# Mutating a minibinder against GDP-mannose pyrophosphatase

The starting design is an 82-residue helical minibinder that lies across strands and loops of its target, GDP-mannose pyrophosphatase from Candidatus Pelagibacterales.

Target sequence: MKNINLTKNIKLINKPYKKKGYYHFLKTANLSLIVCEIKKDKFVVVSQKRVPVSKVTYEFPSGIIDKGENPLSAACREFYEETGYKISGTPKKIFTINCEPGRLTTKIYCYYSNNIIKKKKSEKGIKIHLLSKDKINKLILKNKFCNASHIASFLKVIEAPTK

Starting binder: GEDEPEFDDLVELAVLALHYAAFFARADRPKKYSAKELEKEMSKVANKLVDALRKDGLISPEQAKELMRENRRRIRRMMKSS

Folding the sequences together gives this model.
């Protein structure tokens, strides 16, 4: 039995079962995202055009947590890299999600913030939107805002009163 | 029960590996992958996975050939839809 690096971010794990069997799963890098509401009912959403097809997808700023980086730092770094806005203050943790707990180790660390400072222009090829919850809901229904972890984070934020 | 992995379960594992390999390759900075480079990286992931499953005796040579064909089809669809 041998664990195998498929990419730098994905390893195939072969774990022995009790009765001579094996259980196969993927160990992956973890992810972070931030739901950022800069004004009441104005959420920071990013989109980019997928090459070679002109298909635009919408999501919250997010990315890979680098080795040795804590999830909160990764969330703020990815937010700044993608949007050019810096998070001010300390984001609140919404929850941690396991995407596919039967087959993947992947954790998604989900945060909420309502404090930013604009510093730089956004990353090339990424467009920034300030969207209401109603507009985000419409994009969800059209399958244009379609990452499950982002939808779950959004629904949790808008369900609970913010203070 | 505590069953050995069925071929359908291993197919699902391959689908997940390809999906997340593409996801992480596109998310990984500072490198940007061309469509051709991404397809090549995905094929490498597919080949490594099939070889590992075959060497562990989890799939037959015929199943390995079938999984490789399915992986090539999936990769083509993923490149066309992105």
């Amino acid at each position: 039995m041998k664990n195998i690096n498929l990419t730098k971010n994905i390893k195939l794990i072969n774990k022995p079962y009790k009765k001579k069997g094996y259980y196969h799963f993927l160990k992956t890098a973890n992810l972070s995202l931030i739901v950022c509401e800069i004004k009441k009912d104005k959420f920071v959403v990013v989109s980019q055009k997928r090459v070679p097809v002109s298909k635009v997808t919408y999501e919250f700023p997010s990315g890979i947590i680098d080795k040795g980086e804590n999830p909160l730092s990764a969330a703020c770094r990815e937010f700044y890299e993608e949007t050019g806005y810096k998070i001010s203050g300390t984001p609140k943790k919404i929850f941690t999600i396991n995407c596919e707990p039967g087959r993947l180790t992947t954790k998604i660390y989900c945060y909420y913030s309502n404090n930013i400072i604009k510093k730089k222009k956004s990353e090339k090829g990424i467009k920034i939107h300030l969207l209401s919850k109603d507009k985000i809901n419409k994009l969800i229904l059209k399958n244009k805002f379609c990452n499950a972890s982002h939808i779950a984070s959004f629904l949790k934020v808008i369900e609970a009163p913010t203070k | 029960g505590e069953d050995e992995p069925e071929f359908d379960d291993l197919v699902e594992l391959a689908v997940l590996a390809l999906h997340y390999a593409a996801f992480f390759a596109r998310a990984d900075r500072p490198k940007k992958y061309s469509a051709k480079e991404l397809e090549k990286e995905m094929s490498k992931v597919a080949n490594k996975l099939v070889d590992a499953l075959r060497k562990d005796g989890l799939i037959s040579p015929e199943q390995a050939k079938e999984l490789m064909r399915e992986n090539r089809r999936r990769i083509r669809r993923m490149m066309k839809s992105s």

Binder helix 1 runs from the target's H24 and L26, past R103 and L104, to L31 and I64. The following loop meets charged target residues, and helix 2 rests against the target's L6 and L12.

All structures and binding changes here are computed predictions, not measurements. Each mutant is built on and compared with the template, the best design so far.

## Helix 1 and its neighbors

Q: What would you anticipate for binding from D9E, V11A and K55E together?

A: A predicted decline. Binder position 9 only grazes the target's R103 with either acid, and positions 11 and 55 make no lasting contact before or after. Elsewhere, the binder's H19 and A22 gain packing on target P52, so the contacts don't explain the loss.

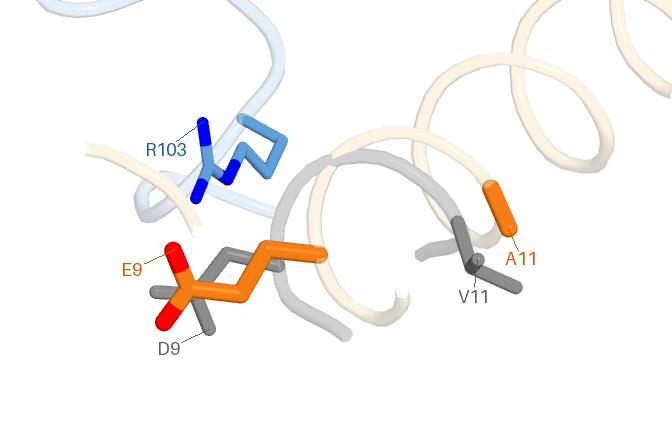
D9E and V11A with target R103; in the close-ups, old side chains are gray, new ones orange and target residues blue. Here and below, any dashes link polar atoms that lie close in one sampled model; the text counts only contacts that most of the models share.

Q: Is complex formation favored or disfavored by Y20E, F23W and K48Y?

A: Strongly disfavored in the prediction, which yields no reliable pose. In the template, Y20 packs against target L104 and F23 against target L31, while K48 lies on target L6 and hydrogen-bonds to the backbone of N5. With all three disturbed at once, no single mutation can be blamed.

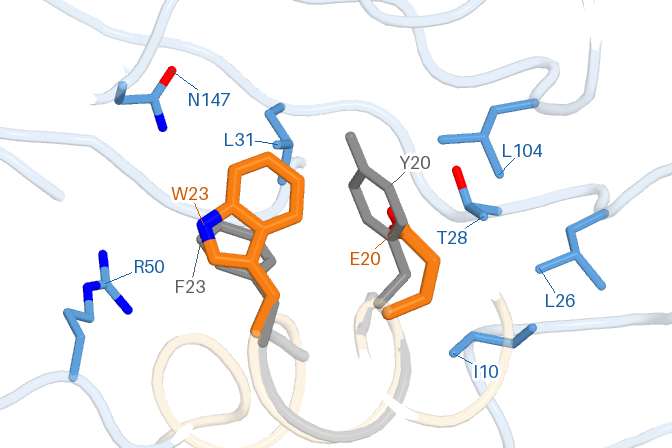
Y20E and F23W among target residues including L31, R50 and L104.

Q: Up, down or flat: binding after Y20F, F23R and K48H?

A: Far down, as modeled, and the binder can't be placed with confidence. Y20F removes only a hydroxyl, but F23R brings a charge to the target's greasy L31, and histidine may be too short to replace K48's hydrogen bond. These are suspicions only.

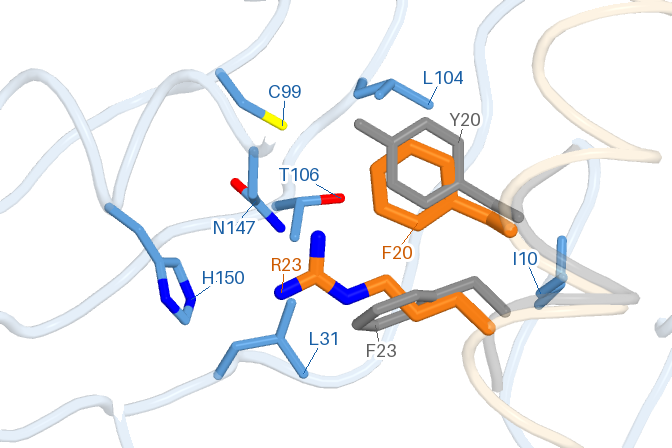
Y20F and F23R with nearby target residues, including I10, L31 and L104.

Q: Is the mutant with F23M, A27I and K48H a gain, a loss or neutral?

A: A large predicted loss, without a trustworthy pose. Methionine keeps binder position 23 hydrophobic but gives up the ring that lies on target L31, and isoleucine adds bulk where A27 already meets target I64. Positions 23 and 48 have only changed together, so their roles remain entangled.

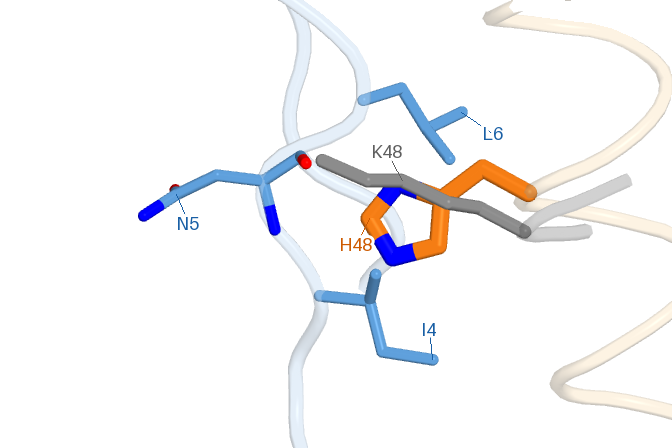
K48H beside target I4, N5 and L6.

Q: What do Y20A, A21E and L53R do to binding?

A: They are predicted to impair it severely, leaving the placement uncertain. Y20A removes most of the side chain that meets target L104. The binder's A21 sits just off target T7 and I10, and its L53 just off target H24. A new charge at either spot may be hard to keep hydrated.

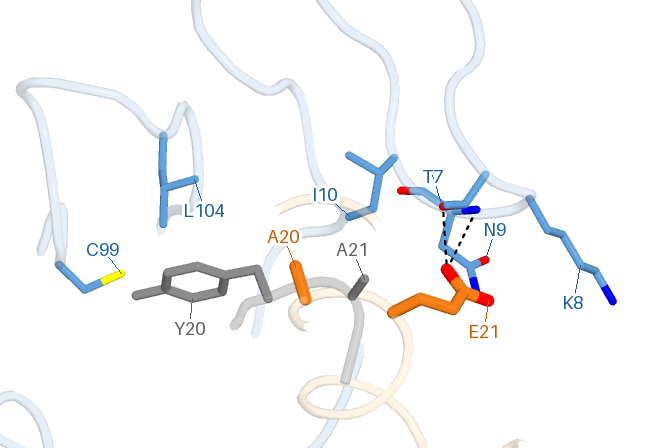
A21E and Y20A with target residues including T7, I10 and L104.

## Helix 2 and the target's N-terminal strands

Q: Would A52P be worth keeping?

A: No, predicted binding declines. The binder's A52 only brushes target I4 and L12. Proline does pack against I4, but the binder's L58 loses its contact with target H24. Proline lacks the backbone NH that a helix uses for hydrogen bonding, so distortion of helix 2 may outweigh the new contact.

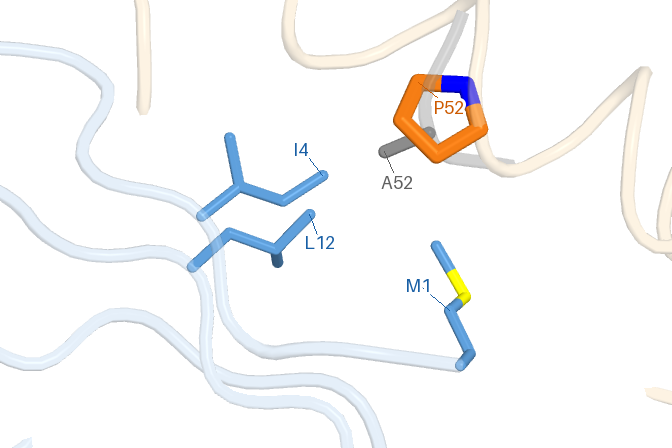
A52P near target M1, I4 and L12.

Q: If you tried L49R, what would you expect?

A: A steep predicted decline, with no dependable pose. The binder's L49 rests against target L12, leucine on leucine. Arginine puts a long, charged side chain on that hydrophobic patch, where it probably cannot make up for the water it sheds.

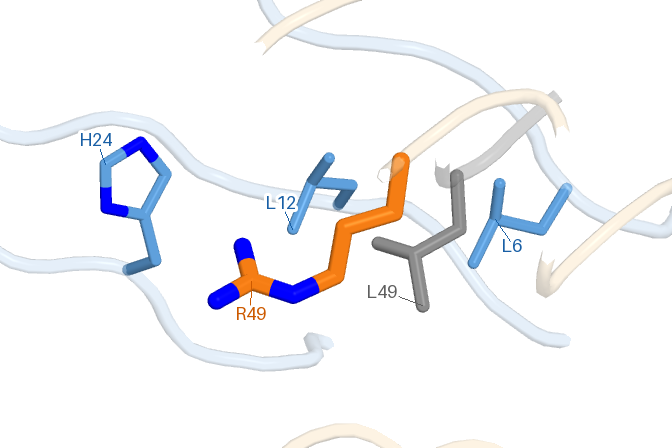
L49R laid onto the earlier design's pose, with target L6, L12 and H24.

Q: Does L53W favor or disfavor the complex?

A: It favors it in the model, and this mutant becomes the template. Leucine barely reaches target H24, while tryptophan lightly touches target M1 and L12. Elsewhere, binder L49 adds packing on target L6, binder L13 adds target R103, and binder R26 no longer sits near the like-charged target R50. The benefit may come from the interface settling, more than from the ring's own contacts.

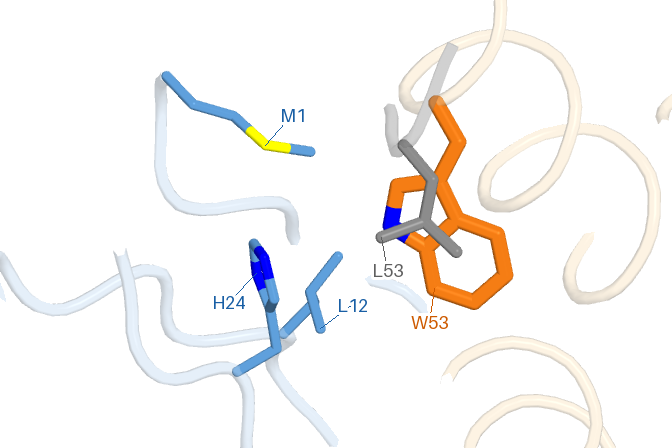
L53W with target M1, L12 and H24.

## The face of helix 1 and the flanking helices

Q: Does binding go up, down or stay flat with A17R, A27D and M78E?

A: Sharply down by prediction, and no convincing pose emerges. The binder's A17 and A27 fit against target L26 and I64, while M78 in helix 3 skims target V51, P52 and S54. Charging the two alanine sites looks costly given their hydrophobic partners, though neither change is tested alone.

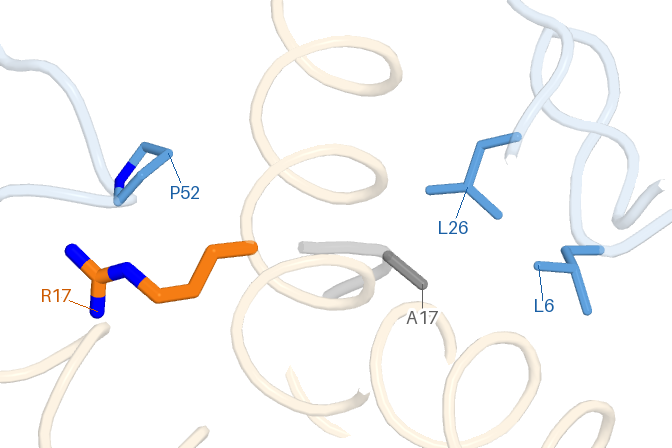
A17R laid onto the earlier design's pose, with target L6, L26 and P52.

Q: How would you label R77K: gain, loss or neutral?

A: Neutral in the prediction, so the template stays. This helix 3 position keeps its positive charge and its faint contact with target S54. Binder L10 picks up target H24, to no evident benefit.

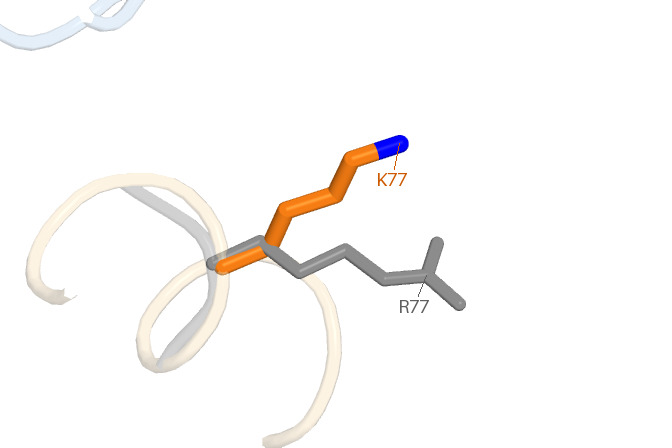
R77K, with no target residue close enough to be drawn.

Q: How does F24M affect binding?

A: It weakens predicted binding. The binder's F24 nestles among target N9, I10, T28, A29, L31 and I64. Methionine keeps the other contacts but misses T28 and A29, and binder R26 again approaches target R50. A flexible chain seems to fill this pocket less well than a broad, flat ring.

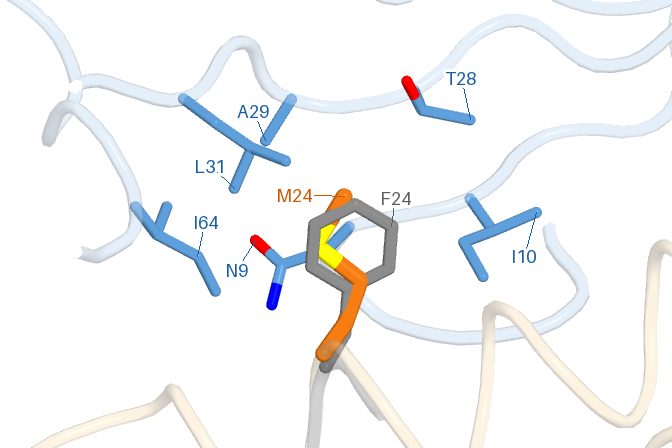
F24M among target N9, I10, T28, A29, L31 and I64.

Q: Are L13V, V45L and K80M worth adopting?

A: No, modeled binding falls. Binder position 13 still meets target H24, L26 and R103, position 45 still meets target L6, and position 80 goes from no contact to grazing target V53. Binder D9 gains a salt bridge with target R103, while binder P5 loses target H24. The contacts offer no clear cause.

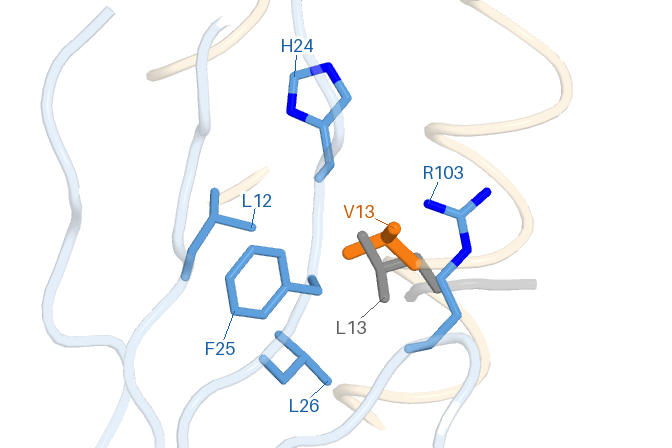
L13V with target L12, H24, F25, L26 and R103.

Q: What outcome would you anticipate from A22N?

A: Essentially no predicted change, and it is not carried forward. The template's A22 packs on target P52, whereas asparagine finds no consistent partner. Meanwhile binder L10 gains target H24 and binder R29 pairs with target E82. Either the P52 contact matters little or these gains offset it.

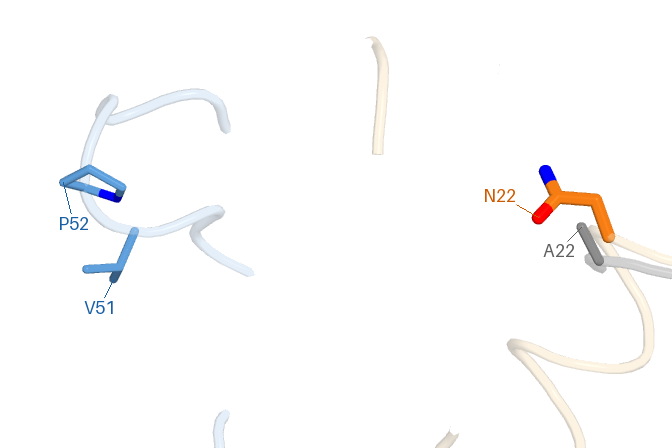
A22N near target V51 and P52.

## The hydrophobic patches and the charged loop

Q: Is complex formation favored or disfavored by L49F?

A: Heavily disfavored, according to the model. The template's L49 spans target L6 and L12, but phenylalanine holds only L6. New salt bridges, from binder D3 to target K18 and binder R29 to target E78 and E81, don't compensate. Together with L49R, this suggests that the site needs leucine's shape as well as its hydrophobicity.

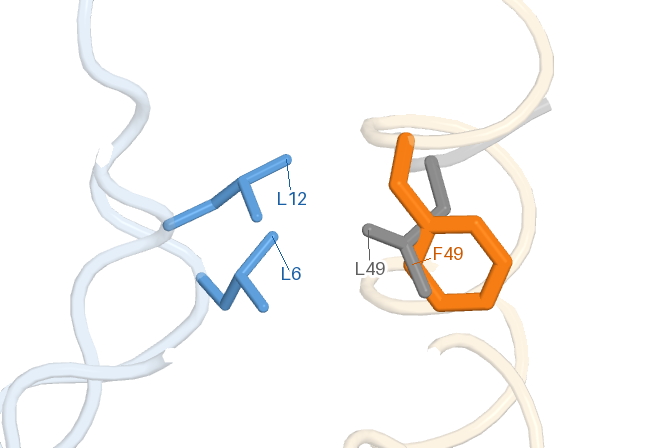
L49F with target L6 and L12.

Q: Up, down or flat after A21L, F24L and K80I?

A: Well down in the prediction. Binder L21 now packs on target I10, which alanine only brushed, and I80 comes lightly against target V51 and S54. But leucine at 24 keeps only target I10 and I64. Binder A17 also loses target L26, and binder D28 its salt bridge to target K8. The underfilled pocket echoes F24M, though the other mutations may contribute.

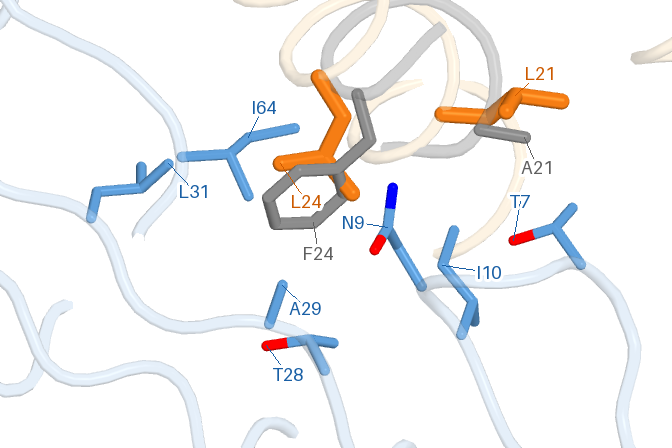
F24L and A21L with target residues including I10, T28, A29 and I64.

Q: Gain, loss or neutral for D28M?

A: A large computed loss. In the binder's loop, D28 both packs against target K8 and forms a salt bridge with it. Methionine keeps the packing but has no charge. No other contact changes, which points to the ion pair as the valuable part.

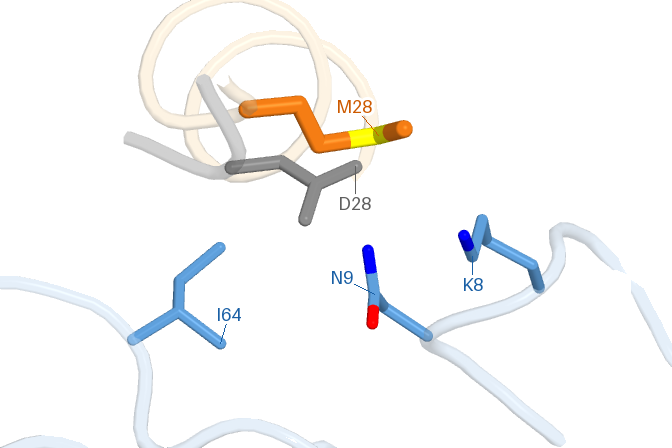
D28M with target K8, N9 and I64.

Q: What do Y20Q, R29K and R74E do to binding?

A: They enhance predicted binding, and all three enter the template. In the previous template, R29 sits near the like-charged target K8. Lysine instead forms salt bridges with target E78 and E82 and hydrogen-bonds to the backbone of target S62. Binder Q20 packs on target L104 as tyrosine did, and position 74 stays clear of the target.

The pose also shifts: binder L16 gains target L26 and L104, and binder K48 hydrogen-bonds to the backbone of target L6. K29's charge pairing is an attractive explanation, but no mutant isolates it.

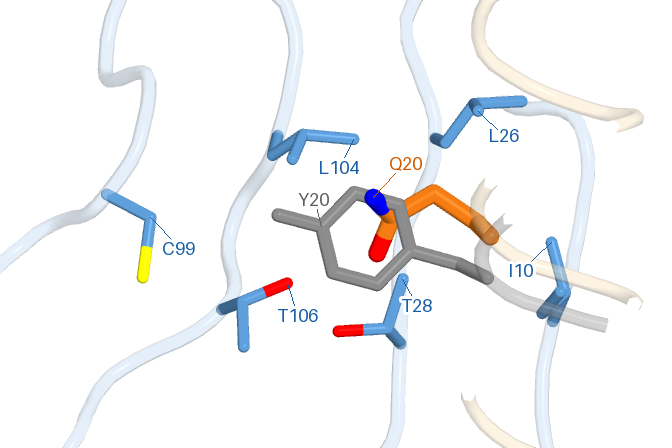
Y20Q among target residues including L26, T28 and L104.

Q: Would F24I be worth keeping?

A: No, predicted binding drops steeply. Isoleucine retains target N9 and I10 but loses T28, A29 and I64. Binder D3's packing on target K18 and binder K48's hydrogen bond to target L6 disappear too. Like methionine and leucine, isoleucine apparently cannot cover the pocket as the ring does.

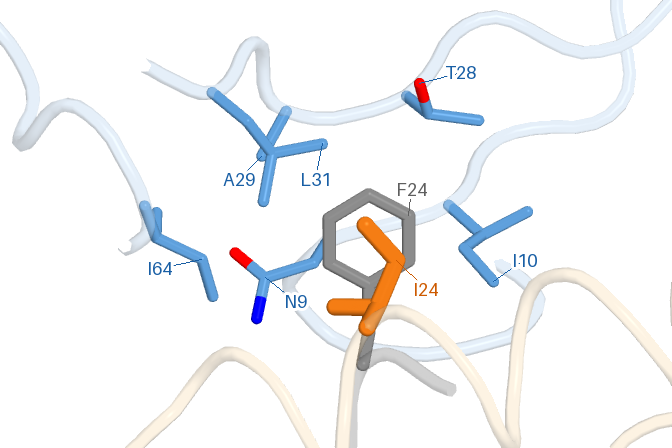
F24I among target N9, I10, T28, A29, L31 and I64.

## What this target wants

The best design carries Y20Q, R29K, L53W and R74E. Its interface is modeled with confidence, and its predicted binding is far better than the starting design's.

Final binder: GEDEPEFDDLVELAVLALHQAAFFARADKPKKYSAKELEKEMSKVANKLVDAWRKDGLISPEQAKELMRENRREIRRMMKSS

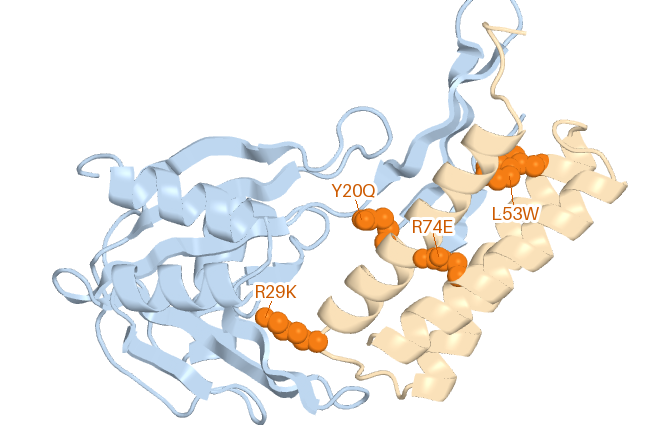
The final complex, with the target pale blue, the binder pale orange and side chains that differ from the start as orange spheres.

The predictions favor two hydrophobic anchors of particular shape: phenylalanine at binder position 24, reaching across target I10, T28, A29 and I64, and leucine at 49, spanning target L6 and L12. They also favor tryptophan at 53, beside target L12, and an acidic residue at 28 to pair with target K8.

Lysine at binder position 29, facing target E78 and E82, and glutamine at 20, against target L104, are favored as part of a set with E74. The binder's L13, A17, F23, A27 and K48 all hold contacts and are sensible to keep, though none is mutated alone. The peripheral positions 22 and 77 tolerate the swaps tried.

The predictions argue against aliphatic replacements for binder F24, a charge or a ring at 49, removing the charge at 28, and proline at 52 in helix 2. More tentatively, they discourage charges at the binder's small alanine sites 17, 21 and 27.